Designing a minibinder against RodA

A histidine on a strand of the target, the bacterial rod shape-determining protein RodA, is the most distinctive residue of this site. Its ring can both donate and accept hydrogen bonds, and its backbone is open to pairing with another chain. The binder has 68 residues, with an opening loop followed by two helices.

Target sequence: MVETESTSLREASADGARSFIVSPADGATVSGPFQVVFGLEGMDVSPAGEAKEFAGHHHLLIDVEEMPNFEMPIPADDNHRHFGAAQTETMLELAPGTHTLQLLLGNYIHVPHNPAVYSEKITITVTE

Starting binder: QRLRALGGFADFSEEAIFREYLRIVAALRRKRRQARSRGRRRLVEETFRFKSRQYRAFFERALRRRLR

The predicted pose of the binder on its target:
């Protein structure tokens, strides 16, 4: 059993892998459509569906209080936005108020790595 | 026209998402063929059903948008 096949679809992340939001800054105030720029060190950004060691693609978690189950693929919905064409930025438009943003890297089948590679959660204020 | 943020799929054309879906299906079918235990096979099948539902939701939303 121990020497047999793993029961997890998570792939190893690289030592020193680091995910971060380049912009906006934590605590920023933004208006209208605004840009979010994704940062990644120690691993490659690569498209969904293309297996590659030490690589993945960004998922942007918007107003998500708890991380998803790391043993399953990251959900894809309005609060979990996937960037499977290896995008490193996006334009968001959110309702006025406070919002949180966080990045979580997924492997080629959208499953988080082990250890998971995610950014700090930032809080922003959207004005009209 | 891009279907930005529709169903959680940012800045994708419908064609690009369909191609991604086909790649994911192929990858998961391969993992299922390679699975040597019942537990891993079940996990791969659950993963496939979970992601297939999400891709289907994207295409259904895209269709509703076109029919308005």
């Amino acid at each position: 059993m121990v020497e047999t096949e793993s029961t997890s679809l998570r792939e190893a992340s690289a030592d020193g892998a680091r995910s971060f939001i380049v912009s906006p800054a934590d605590g920023a105030t933004v208006s209208g459509p605004f840009q979010v720029v994704f940062g990644l060190e120690g691993m490659d950004v690569s498209p969904a569906g293309e297996a590659k060691e030490f690589a993945g693609h960004h998922h942007l978690l918007i107003d998500v209080e708890e991380m998803p189950n790391f043993e399953m693929p990251i959900p894809a919905d309005d609060n979990h936005r996937h960037f499977g064409a290896a995008q490193t930025e996006t334009m968001l438009e959110l309702a006025p108020g406070t919002h949180t943003l966080q990045l979580l890297l997924g492997n080629y089948i959208h499953v988080p790595h082990n250890p998971a590679v995610y950014s700090e959660k930032i809080t922003i204020t959207v004005t009209e | 026209q891009r279907l930005r943020a529709l169903g959680g799929f940012a800045d994708f054309s419908e064609e690009a998402i369909f191609r991604e879906y086909l790649r994911i299906v192929a990858a998961l079918r391969r993992k299922r063929r390679q699975a040597r235990s019942r537990g891993r096979r079940r996990l791969v099948e659950e993963t496939f059903r979970f992601k297939s539902r999400q891709y289907r939701a994207f295409f259904e939303r895209a269709l509703r948008r076109r029919l308005r």

Every structure and outcome here is a computed prediction, and none comes from an experiment. Each step makes one or more swaps in the parent, the best binder so far, and is judged against it.

At the start, the binder's opening loop runs alongside that histidine, H82. Helix 1 faces the target's loops around A48 and I109, while helix 2 passes over the target's E5 to L9 and M72 to A76.

Step 1 makes I24V+K31L in helix 1, and the modelled interface improves. The smaller valine leaves the target's G49 and I109 for A48. Lysine 31 lies against the target's L9, Y108 and I109, which leucine only grazes. Removing a charge from these nonpolar surroundings may help, but the contacts show no obvious gain, and neither swap can be credited alone. Both enter the parent.

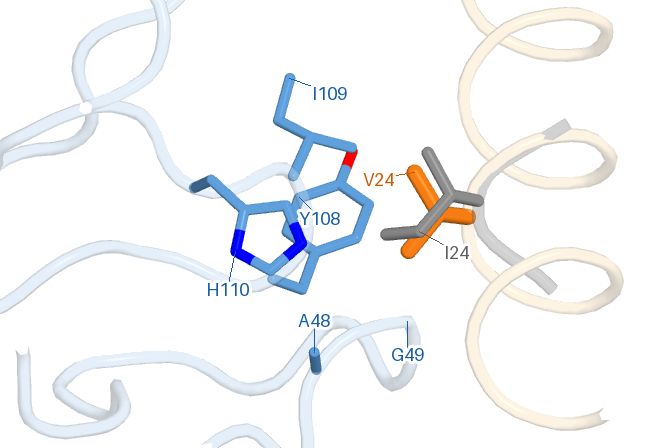
I24V, with the old side chain in gray, the new one in orange, and target residues including A48, G49 and I109 in blue. Throughout, dashed lines are the polar contacts of just the one model drawn; the discussion ignores those that don't recur across predictions.

Step 2, F12L+K51Y, leaves the modelled interface about level. In the opening loop, leucine only brushes the target's A85 and Q87, where phenylalanine rests on both and on G84. In helix 2, tyrosine keeps the contact with the target's H110 but loses lysine's hydrogen bond to the I74 backbone. The binder's Y55 also loses its bond to H110, while V24 reaches the target's I109. The parent stays.

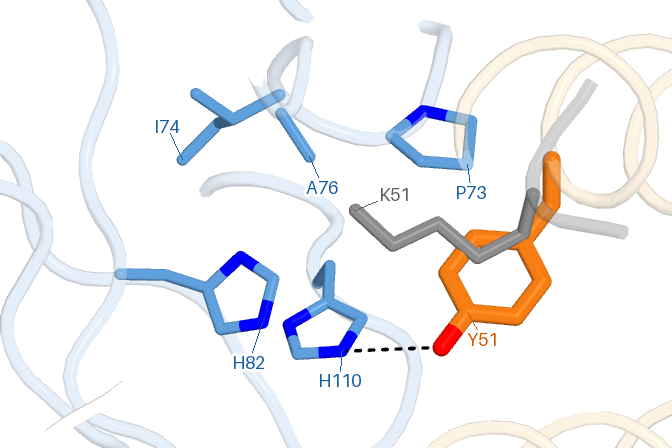
K51Y with the target's P73, I74 and H110.

For L3R in step 3, the predicted effect is neutral. Neither leucine nor arginine makes lasting contact with the target from this end of the opening loop, which probably explains why a new charge matters so little. The swap is not kept.

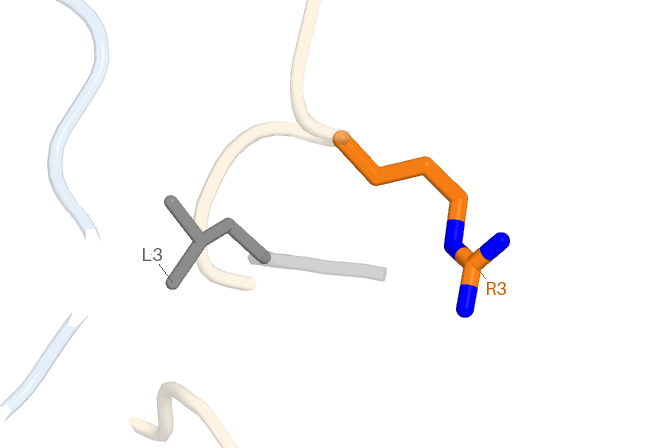
L3R, with the old binder laid onto the new pose and no target residue near enough to draw.

Step 4 tries R40E+Y55K in helix 2, and the modelled interface deteriorates sharply. The variant cannot be placed reliably on the target. In the parent, R40 forms a salt bridge with the target's E5 and hydrogen bonds to the S6 and S8 backbone, while Y55 bonds to the target's H110. Glutamate would face a like charge and could not donate those bonds. That is a plausible cause, though the tyrosine is lost too. Both swaps are dropped.

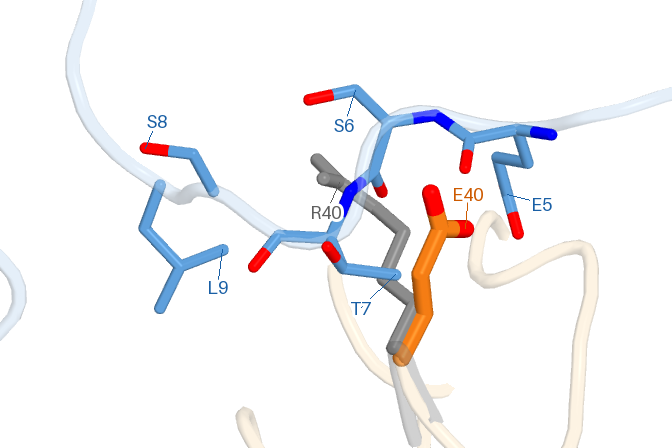
R40E laid onto the earlier design's pose, beside the target's E5 to L9.

The predicted effect of step 5, G8L, is strongly negative. Glycine in the opening loop pairs its backbone with that of the target's H82, whereas leucine holds no stable contact. The binder's neighbouring F9 also comes away from the target's A76 and H82. A bulky side chain seems to keep the loop from lying close enough to pair with the strand. Glycine stays.

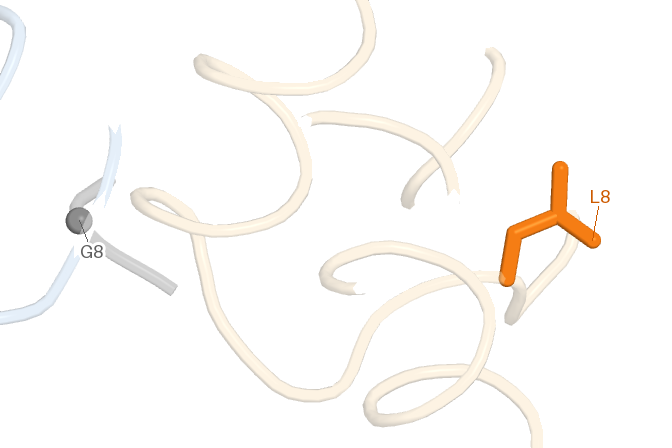
G8L, with the old binder laid onto the new pose and no target residue within drawing range.

With K51R+Y55K in step 6, the modelled interface deteriorates. Arginine keeps the bond to the target's I74 backbone and adds one to H110, but lysine 55 loses the tyrosine's bond to H110 and finds no partner. The binder's R23 also slips off the target's G49. Losing the tyrosine may be the cost, although its hydrogen bond vanishes harmlessly in step 2, so that bond alone is an incomplete explanation. Neither swap is kept.

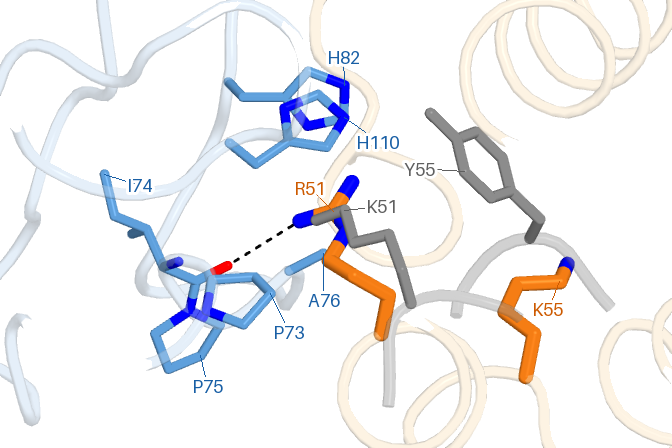
K51R+Y55K near the target's I74, A76 and H110.

Step 7 is V44I, and the modelled interface is essentially unchanged. Both branched side chains sit against the target's L9 from helix 2. The extra carbon appears to fit without reaching anything new, and the parent keeps valine.

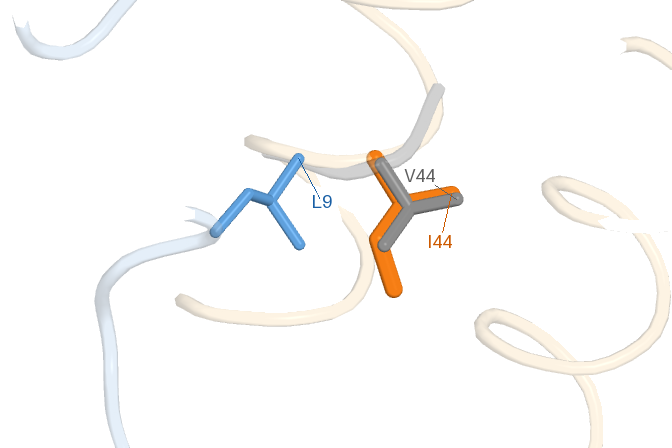
V44I beside the target's L9.

T47N, in step 8, has no appreciable predicted effect. Asparagine occupies threonine's place on helix 2, between the target's L9 and P73. These nonpolar side chains offer no hydrogen bond to either residue, so exchanging one small polar group for another probably changes little. Threonine remains.

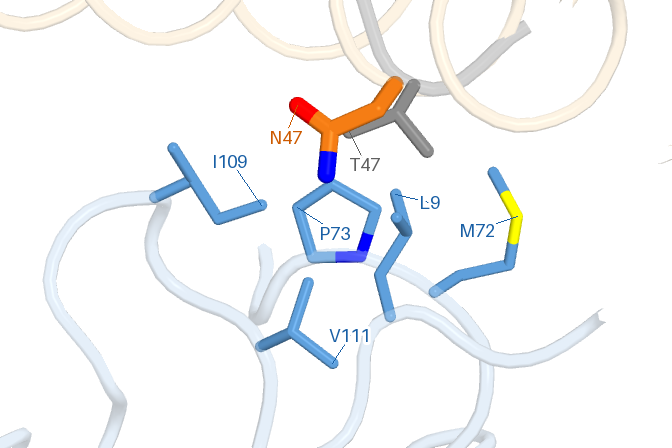
T47N with the target's L9, M72 and P73.

Step 9 introduces L43R in helix 2, and the predicted effect is positive. Leucine touches the target's S8 and L9. Arginine keeps the L9 contact and reaches the target's E71, forming a salt bridge and a hydrogen bond to its backbone. The binder's R40 also settles against the target's T7 and L9. Arginine seems suited here because its stem can cover nonpolar surface while its tip meets an acid. R43 joins the parent.

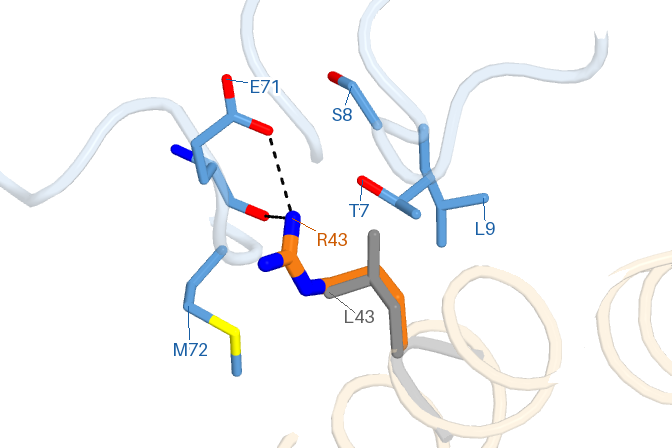
L43R with the target's S8, L9 and E71.

Step 10 combines A35G+V44F, and the modelled interface deteriorates severely, leaving no trustworthy placement. In the parent, A35 in the loop between the helices just skims the target's E5, and V44 meets the target's L9. A phenyl ring may be too large for a space that accepts isoleucine, or glycine may loosen the connecting loop. The step cannot separate these causes, and both swaps are discarded.

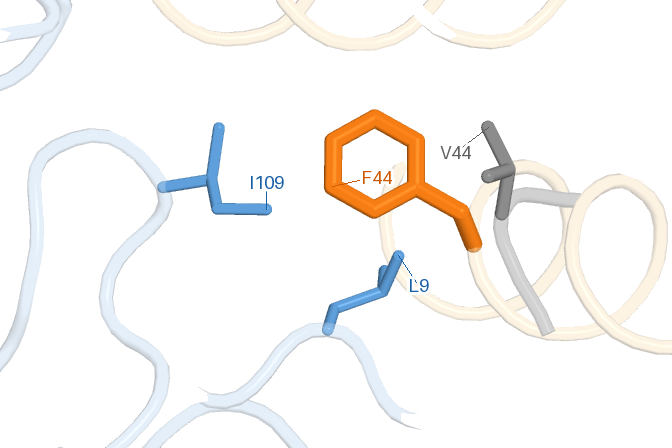
V44F laid onto the earlier design's pose, with the target's L9 and I109.

Under L3Q+A10G+T47V+F50V in step 11, the modelled interface improves. In the opening loop, glutamine gives up a contact that L3 makes with the target's M91 in this parent. Glycine 10 trades alanine's contact with the target's F83 for backbone pairing with H82, and the binder's G8 and D11 gain backbone hydrogen bonds to the target's H82 and Q87, respectively.

In helix 2, valine 47 adds the target's M72 to its L9 and P73 contacts, while valine 50 retains only P73 from phenylalanine's wider footprint. The binder's F9 loses its contact with the target's A76, and Q54 loses its bond there. Closer backbone pairing and a nonpolar residue at 47 are both reasonable explanations, but neither is isolated. All four swaps are carried forward.

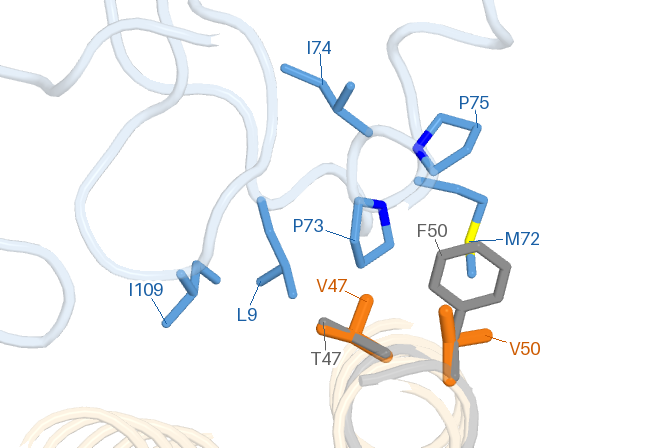
T47V+F50V against the target's L9, M72, P73 and P75.

Step 12 makes G8H+A35K+V44I+Q54L, with a strongly negative predicted effect. No dependable pose emerges. In the parent, these positions meet the target's H82, E5, L9 and A76, in that order. V44I is harmless alone in an earlier parent, and histidine 8 is the leading suspect because leucine there is also damaging. The other swaps may contribute, and none is kept.

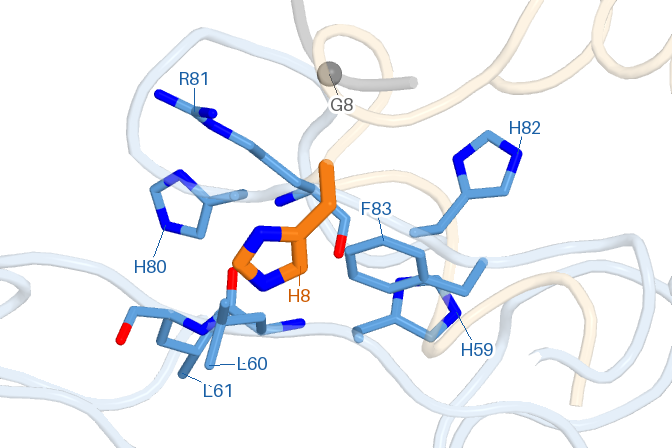
G8H laid onto the earlier design's pose, with target residues including H80, R81 and H82.

After K51N in step 13, the modelled interface holds steady. Lysine lies along the target's P73 and H110, whereas the shorter asparagine bonds to the target's I109 backbone. Nearby, the binder's Q54 gains a bond to the target's I74 backbone, while R40 loses touch with L9. Gains and losses appear to cancel, and lysine stays.

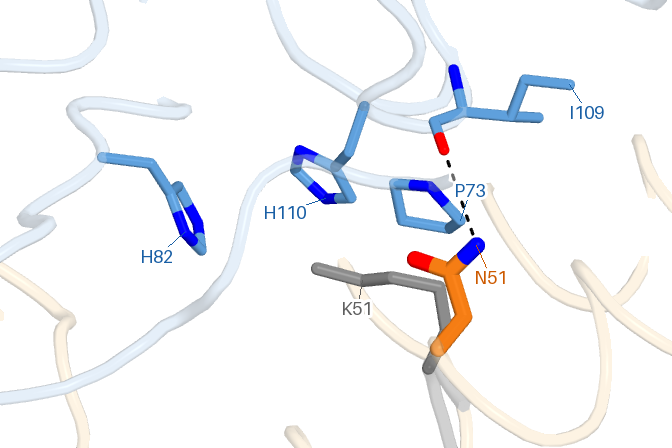
K51N with the target's P73, I109 and H110.

The predicted effect of F9Y in step 14 is negligible. Tyrosine keeps the opening loop's ring against the target's H82 and also reaches A76. The binder's Q54 gains a bond to the target's I74 backbone, but G8 and E20 each lose a bond to H82. Either aromatic residue seems to serve, and the parent is unchanged.

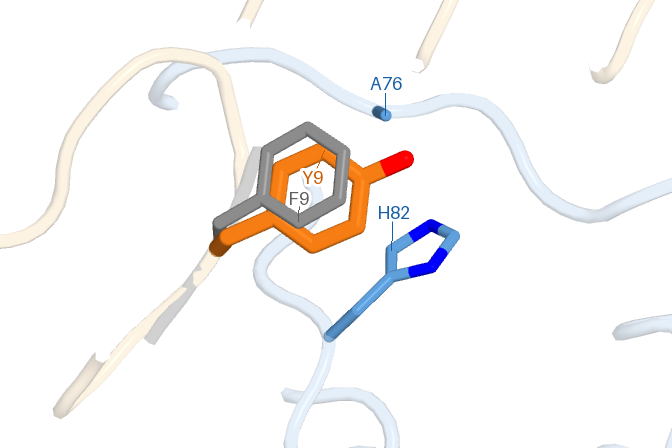
F9Y beside the target's A76 and H82.

Step 15, V50I, makes no real difference to the modelled interface. Isoleucine meets the target's P73 as valine does, and contact with the target's M72 passes from the binder's V47 to R43. The patch appears to accept either branched residue. Valine is retained.

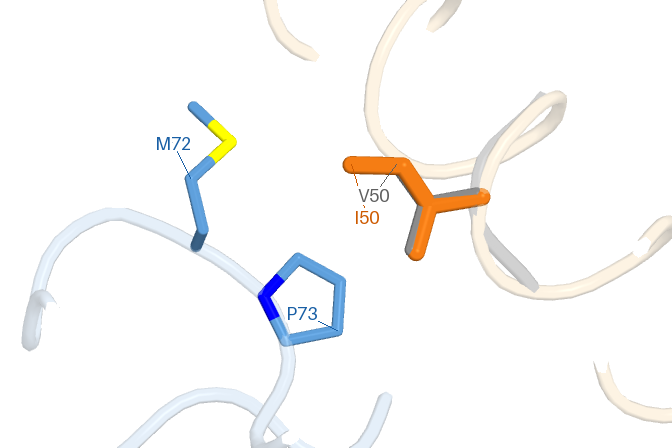
V50I next to the target's M72 and P73.

In step 16, D11R+E20Q+E46V+Y55H, the modelled interface deteriorates greatly, and the binder's position becomes uncertain. In the parent, D11 in the opening loop bonds to the target's Q87 and T90, and E20 in helix 1 bonds to H82. From helix 2, E46 touches the target's M72 and Y55 bonds to H110. Three acids disappear, and arginine cannot replace aspartate as a hydrogen bond acceptor. The damage could arise at several positions, and all four swaps are dropped.

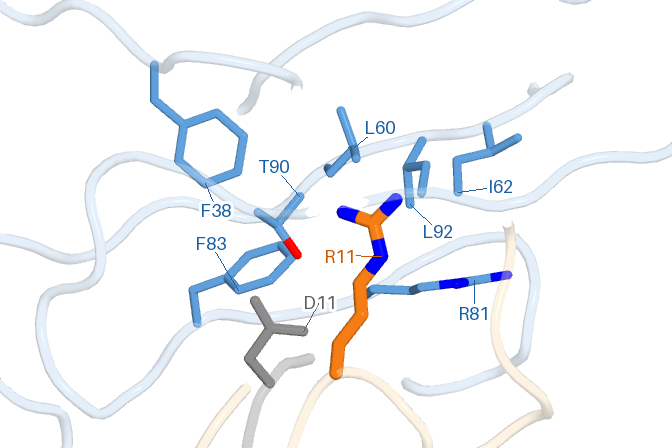
D11R laid onto the earlier design's pose, with target residues including R81, F83 and T90.

Step 17 tries R23W+L28V+V50R+Y55I, and the predicted effect is heavily negative. In helix 1, tryptophan still touches the target's G49 but loses arginine's salt bridge to E50 and bond to the A48 backbone. The shorter valine 28 hardly reaches the target's I109, which the binder's L31 also leaves. In helix 2, arginine 50 shifts from the target's P73 to M72, and isoleucine 55 cannot bond to H110. New contacts in the opening loop apparently fail to offset these scattered losses. The parent stands.

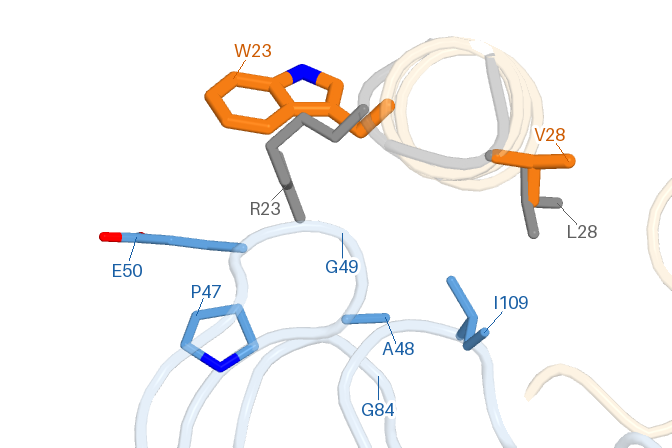
R23W+L28V with the target's A48, G49, E50 and I109.

With G8A+V25Q+R43L+V47T in step 18, the modelled interface deteriorates. Alanine 8 keeps the backbone pairing with the target's H82 and touches A76 and D77, though it loses another bond to H82. Position 25 in helix 1 stays clear of the target. Leucine 43 gives up the salt bridge to the target's E71, and threonine 47 loses M72. Reversing the helpful swap of step 9 probably accounts for part of the decline, so alanine cannot be blamed alone. None is kept.

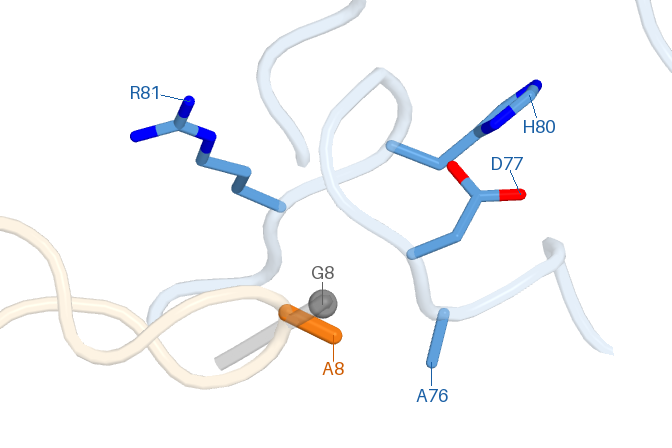
G8A near the target's A76, D77, H80 and R81.

The best design is the one from step 11, carrying L3Q+A10G+I24V+K31L+L43R+T47V+F50V. Its interface is confidently predicted and is much improved over the starting model.

Final binder: QRQRALGGFGDFSEEAIFREYLRVVAALRRLRRQARSRGRRRRVEEVFRVKSRQYRAFFERALRRRLR

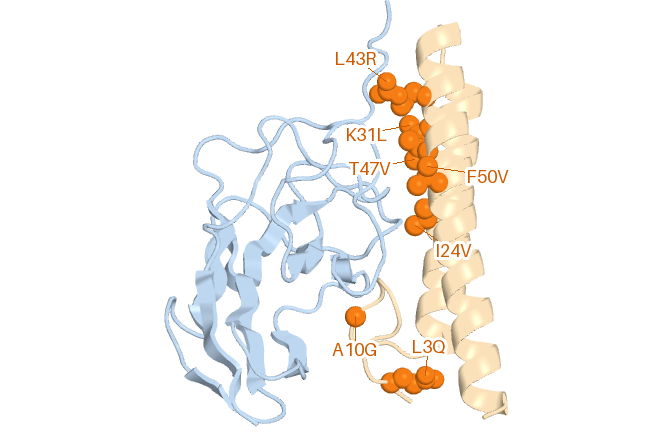
The final complex, with the target in pale blue, the binder in pale orange and side chains that differ from the start as orange spheres.

For this target, the predictions favor a loop that pairs its backbone with H82, using glycine at binder positions 8 and 10 and an aromatic ring at 9. They favor arginines at binder positions 23, 40 and 43, facing the target's E50, E5 and E71. Modest nonpolar side chains suit binder positions 44, 47 and 50 over the target's L9, M72 and P73, and positions 24, 28 and 31 near its A48 and I109.

The clearest single-swap evidence is for arginine at 43 and against bulk at 8. The rest of the case for keeping a residue comes mainly from contacts and combined swaps. On that weaker footing, the predictions favor retaining the binder's D11, E20 and Y55, and avoiding an acid at 40 or a large ring at 44. Binder positions 3 and 51 appear more tolerant.